Designing a helical minibinder against an HxlR-type protein

A single tryptophan sits among the helical leucines, methionines and alanines of this site, with charged residues around the edges. The target is an HTH hxlR-type domain-containing protein from Actinomycetes.

Target sequence: MAARGGCKAVVADKWSMRVVSDLGAGPRRFTDLKRGLEGISQRMLTVTLRSLERDGIVTRTVLQVMPPNVTYELTPMGTAMLEAATPLLRWSTDYLPRITEARADYDARPGD

Starting binder: DDEEEEEAEAFIKAAEKISYKALKEALERNGIKNPKEIAAALATFKKLFRYYFKSFFKEMAEELKEAAKKKKK

Predicted starting complex, target first:
Amino acid sequence: MAARGGCKAVVADKWSMRVVSDLGAGPRRFTDLKRGLEGISQRMLTVTLRSLERDGIVTRTVLQVMPPNVTYELTPMGTAMLEAATPLLRWSTDYLPRITEARADYDARPGD
Amino acid sequence: DDEEEEEAEAFIKAAEKISYKALKEALERNGIKNPKEIAAALATFKKLFRYYFKSFFKEMAEELKEAAKKKKK
């Protein structure tokens, strides 16, 4: 997404809500998040997670297993943000094909 | 174009208004009732929300332009 997003700070903001949405399913490891977010680089995901942690939206937990694992999960604030955004995130995902089709129909009208 | 950009901005503004109330209610459901925390959460949410949808509509517009060129060519 760097190719489309421009600067590093802008890309980090772009990915924030997607990371929050993925964490809605429960705690996830870094590699799980990276795999689920097509097009994100390791560096961009690191920056995004740090920003979300700094803002109190995400928390990082070290699991005492072999080898030690780090997981990320939503804080209560992060959960609230996801709850508030979910209807519109779902709308944006479901409505994109409909918006595309509607615009094509409009552009095909006589007298554009 | 200008019409597409204006429509996206209008949508973002309307969505922010609706989301503000939903976020305040969600914060309370999740145990966040301190006015300072609520204000900070609303400010952060507004920034993340606005940027997400600006990027979403920009990417959609780019895809529509590329599809139209490919279809005509």

Every structure and outcome here is computed, with no binding measurements behind it. The binder has two helices: the first lays F11 against that tryptophan, W91, and the second runs from target M77 past L88 to R103. Each candidate is built on the best design so far, and its substitutions carry forward only where stated.

Introduce F53L and what you get is a decline in predicted binding. In the binder's second helix, F53 packs against target L88 and S92, whereas leucine reaches only L88. Binder F49 picks up target A85, but that apparently does not make up for the lost reach.

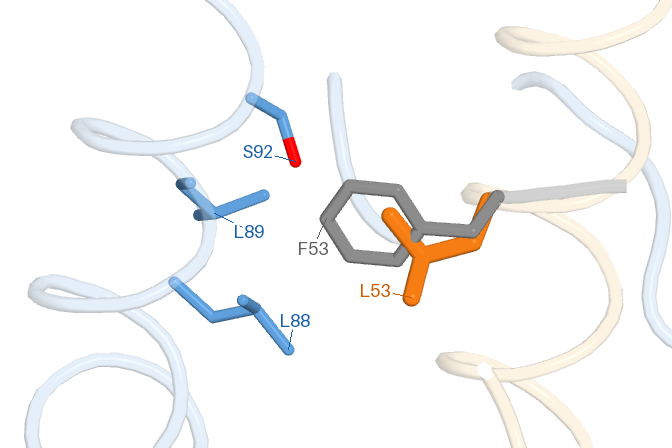
F53L beside target L88, L89 and S92, with the old side chain gray, the new one orange and target residues blue. The close-ups each come from a single predicted structure, whose polar contacts are dashed; the text counts only contacts that most of the models share.

Modelling E16V places it about level with the best design so far. Neither side chain at this first-helix position holds a steady contact with the target, which probably explains the indifference.

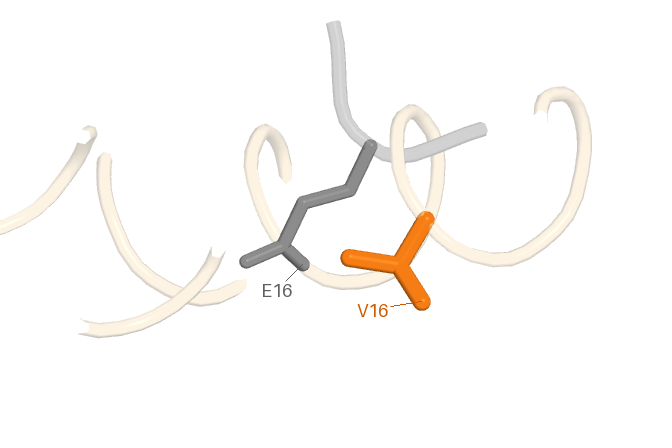
E16V, with no target residue close enough to draw.

With A26L, L27S and I32L included, the binder is predicted to fall far behind. Originally, A26 and L27 in the first helix rest on target A80, and loop residue I32 covers target P76 and M77. The candidate has no reliable pose, so crowding at 26 and lost hydrophobic surface at 27 are only guesses.

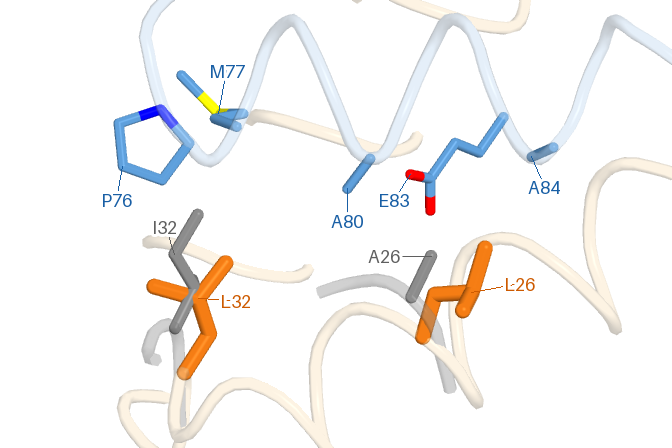
A26L and I32L near target P76, M77, A80, E83 and A84.

Combine L23V, A26V and F53L and predicted binding drops sharply. The original residues touch target M81 and A84, A80, and L88 and S92, respectively. No convincing complex emerges. Valine suits helices poorly, but the blame cannot be divided among the three.

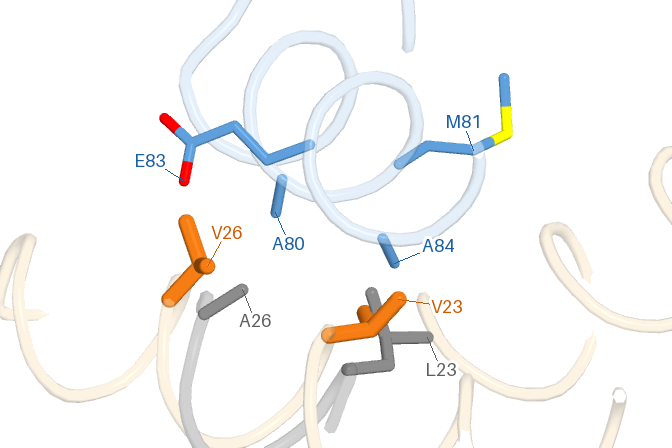
L23V and A26V near target A80, M81, E83 and A84.

The calculation puts E59W far below the best design so far. Binder E59, in the second helix, only grazes target K14, and the tryptophan version cannot be placed with confidence. So faint a contact does not explain so large a loss.

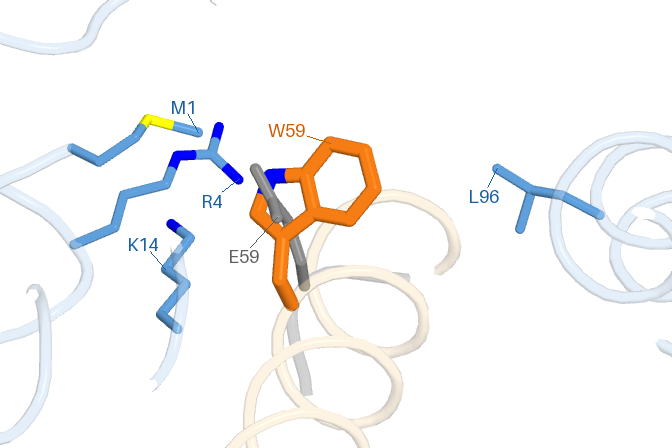
E59W laid onto the earlier design's pose, near target M1, R4, K14 and L96.

With F49L in place, the binder is expected to bind far better. In the second helix, F49 packs against target L88, while leucine just brushes A85 and L88. Meanwhile binder A15 gains contact with L88. Perhaps the smaller side chain lets both helices settle around that leucine, though the contacts alone hardly explain the size of the gain. F49L carries forward.

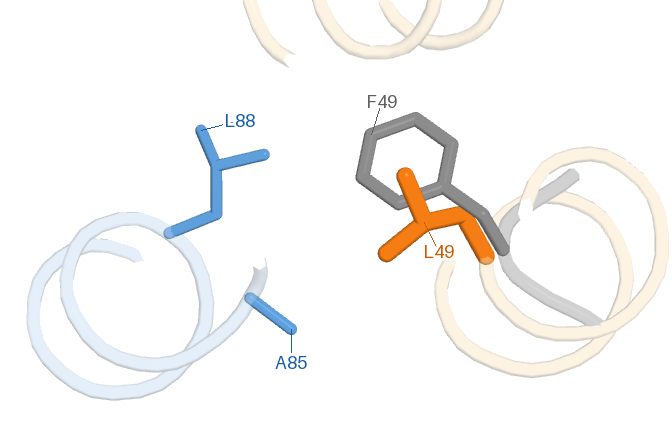
F49L beside target A85 and L88.

Introduce A15N, N30L and F56Y and predicted binding declines. Binder position 15 still touches target L88. Leucine at 30 keeps target P76 but gives up T79, A80 and a hydrogen bond to E83, and nearby binder I32 loses P76 and M77. Tyrosine at 56 keeps target S92 and L96 but loses P97. The loosening around the binder's loop is a plausible cause, though no substitution is isolated.

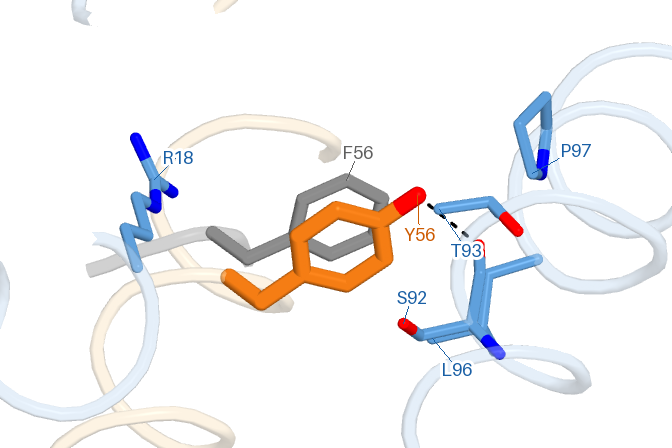
F56Y among target R18, S92, T93, L96 and P97.

Modelling ranks Y52F below the best design so far. In the second helix, Y52 packs against target M17 and L89 and hydrogen-bonds to S92. Phenylalanine keeps that packing and adds R18, but cannot make the bond, which suggests the hydroxyl matters.

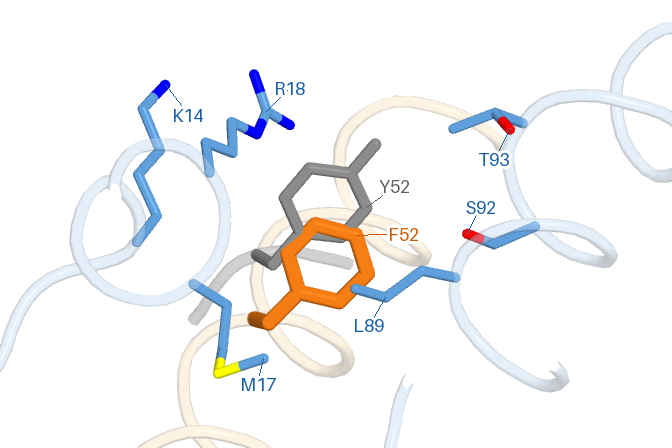
Y52F among target K14, M17, R18, L89, S92 and T93.

With F45T, F53Y and S55T together, expect much weaker binding. These second-helix positions originally contact target M81, A84 and A85, then L88 and S92, then K14. Replacing F45 with a small polar residue could hollow out the interface, but without a trustworthy pose that remains conjecture.

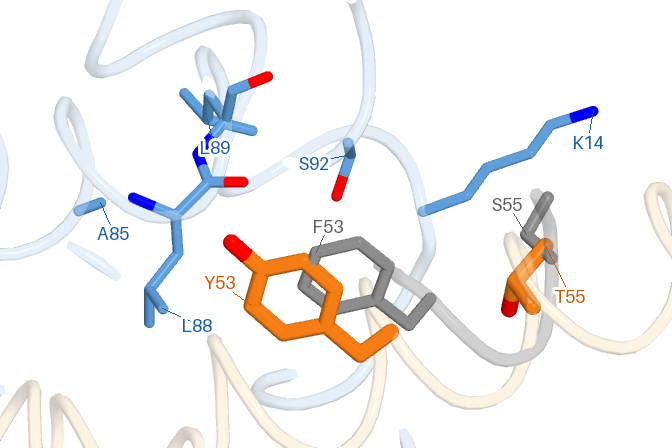
F53Y and S55T near target K14, A85, L88, L89 and S92.

Put E7R, A15P and L27F into the first helix and the result is a steep predicted decline. Beforehand, E7 grazes target R103, A15 touches L88, and L27 covers M77 and A80. Afterwards there is no dependable pose. Charge repulsion, a proline kink and excess bulk are all possible causes.

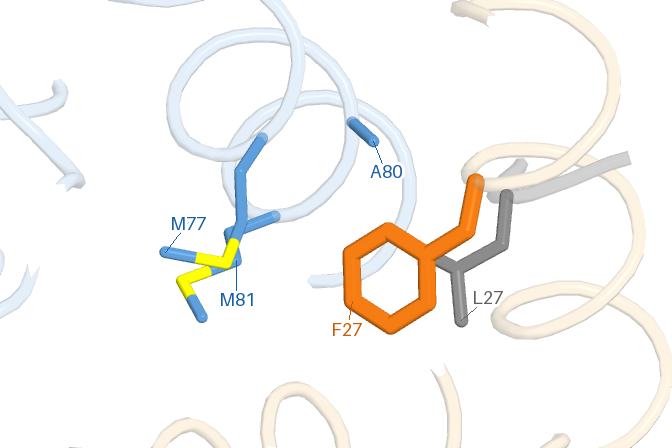
L27F beside target M77, A80 and M81.

A41V comes out below the best design so far in the modelling. This second-helix alanine sits against target M77. Valine also reaches M81, but binder Y51 loses target D13, so the added bulk may nudge the helix out of position.

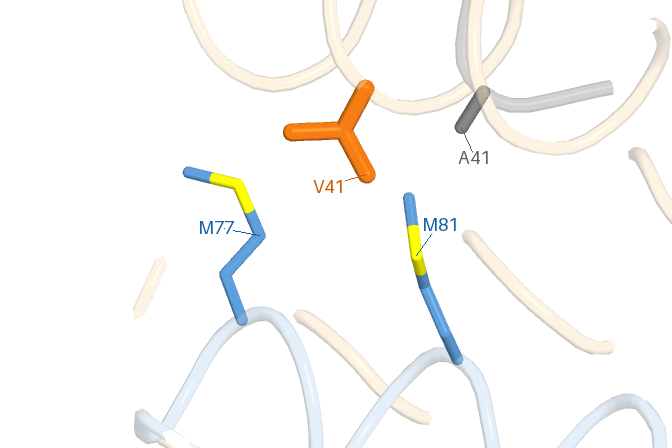
A41V beside target M77 and M81.

With N30R, T44I and F53L included, predicted binding stays about the same. Arginine at 30 keeps target P76, T79 and A80 and turns the E83 hydrogen bond into a salt bridge. Isoleucine at 44 adds target D55 to the existing M81 contact, while leucine at 53 again loses S92. Gains and losses may be cancelling.

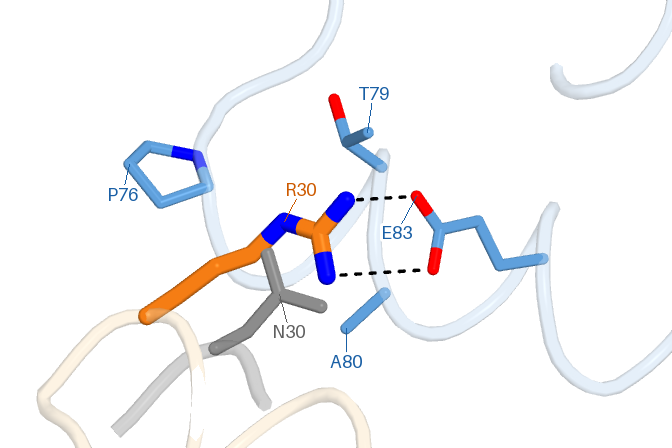
N30R near target P76, T79, A80 and E83.

Introduce F56E and you get an improvement in predicted binding. In the second helix, F56 packs against target S92, L96 and P97. Glutamate gives up P97 but keeps L96, hydrogen-bonds to S92 and forms a salt bridge with R18. This spot seems to reward a charge partner more than a ring. F56E carries forward.

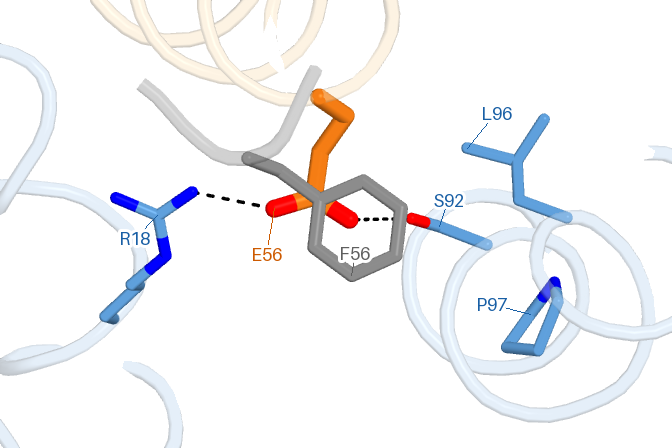
F56E among target R18, S92, L96 and P97.

The modelling places K47R roughly level with the best design so far. Binder K47, in the second helix, only skims target K8. Arginine forms salt bridges with target D13 and D55, and binder L48 gains target S16. The extra contacts bring no clear benefit, possibly because water competes for those charges.

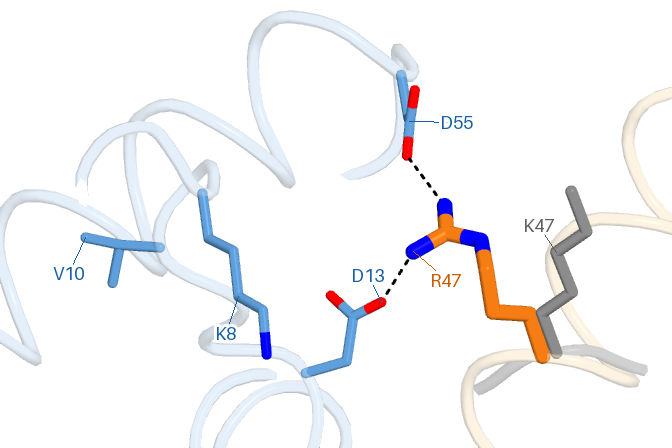
K47R near target K8, V10, D13 and D55.

With T44I, Y51A and K73Q, the binder is predicted to outbind the best design so far. Isoleucine at 44 extends the contact from target M81 to D55 and I57. Alanine at 51 keeps D13 and adds A12 in a target loop, while the binder's terminal position 73 has no steady contact either way. More hydrophobic packing and a closer approach to the loop are both plausible, but neither is isolated. All three carry forward.

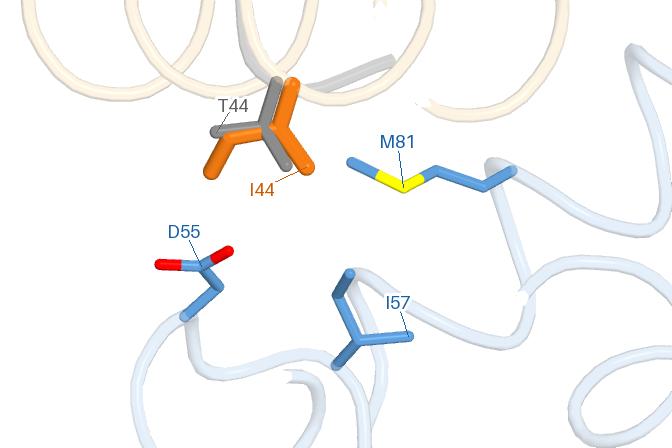
T44I beside target D55, I57 and M81.

Add A40H, S55D and A68E to the second helix and predicted binding hardly shifts. Histidine at 40, a position previously without steady contact, touches target M77 and hydrogen-bonds to the backbone of target D55. Aspartate at binder position 55 keeps target K14 and adds salt bridges to it and R18. Position 68 stays out of contact, and binder F45 gains target M17. The contacts do not explain the flat result.

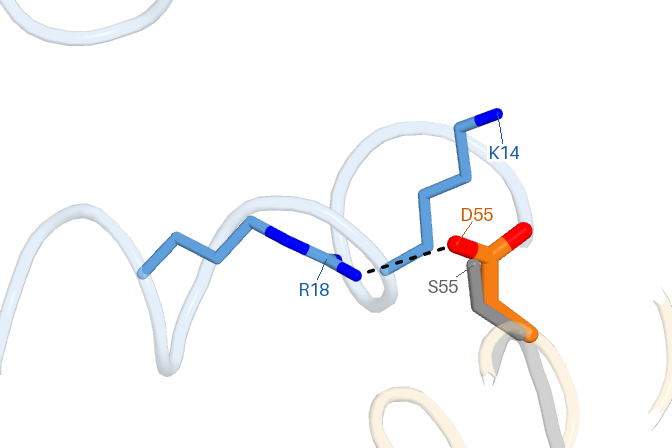
S55D beside target K14 and R18.

The best design overall carries T44I, F49L, Y51A, F56E and K73Q. It is predicted to bind far better than the start, with a confidently modelled interface.

Final binder: DDEEEEEAEAFIKAAEKISYKALKEALERNGIKNPKEIAAALAIFKKLLRAYFKSEFKEMAEELKEAAKKKKQ

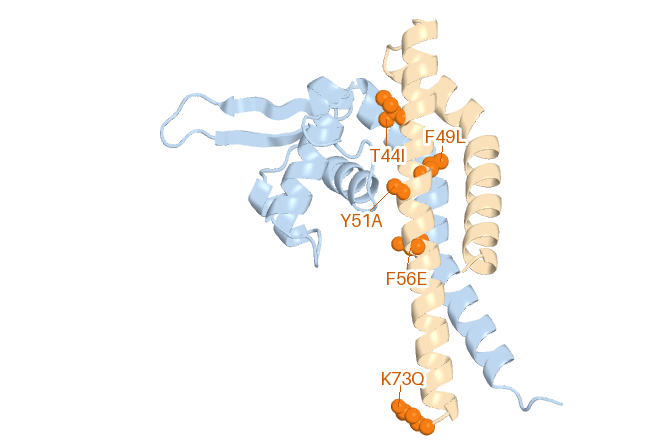
The final complex, with the target pale blue, the binder pale orange and side chains that differ from the start as orange spheres.

The predictions favor a hydrophobic strip along the target helix running from M77 to W91, supplied by binder F11, L23, L27, I32, I44 and F45. Around target L88 they prefer leucine to phenylalanine at binder position 49, but phenylalanine to leucine at 53. Target S92 appears to want polar partners, namely the hydroxyl of binder Y52 and the carboxylate of binder E56, which also pairs with target R18.

They also favor keeping alanine at binder position 41, and probably at 15 and 26, although those two change only in combinations. On this evidence, avoid valine at 41, tryptophan at 59 and grouped substitutions that disturb the hydrophobic strip. Additional salt bridges around the rim do not necessarily improve predicted binding.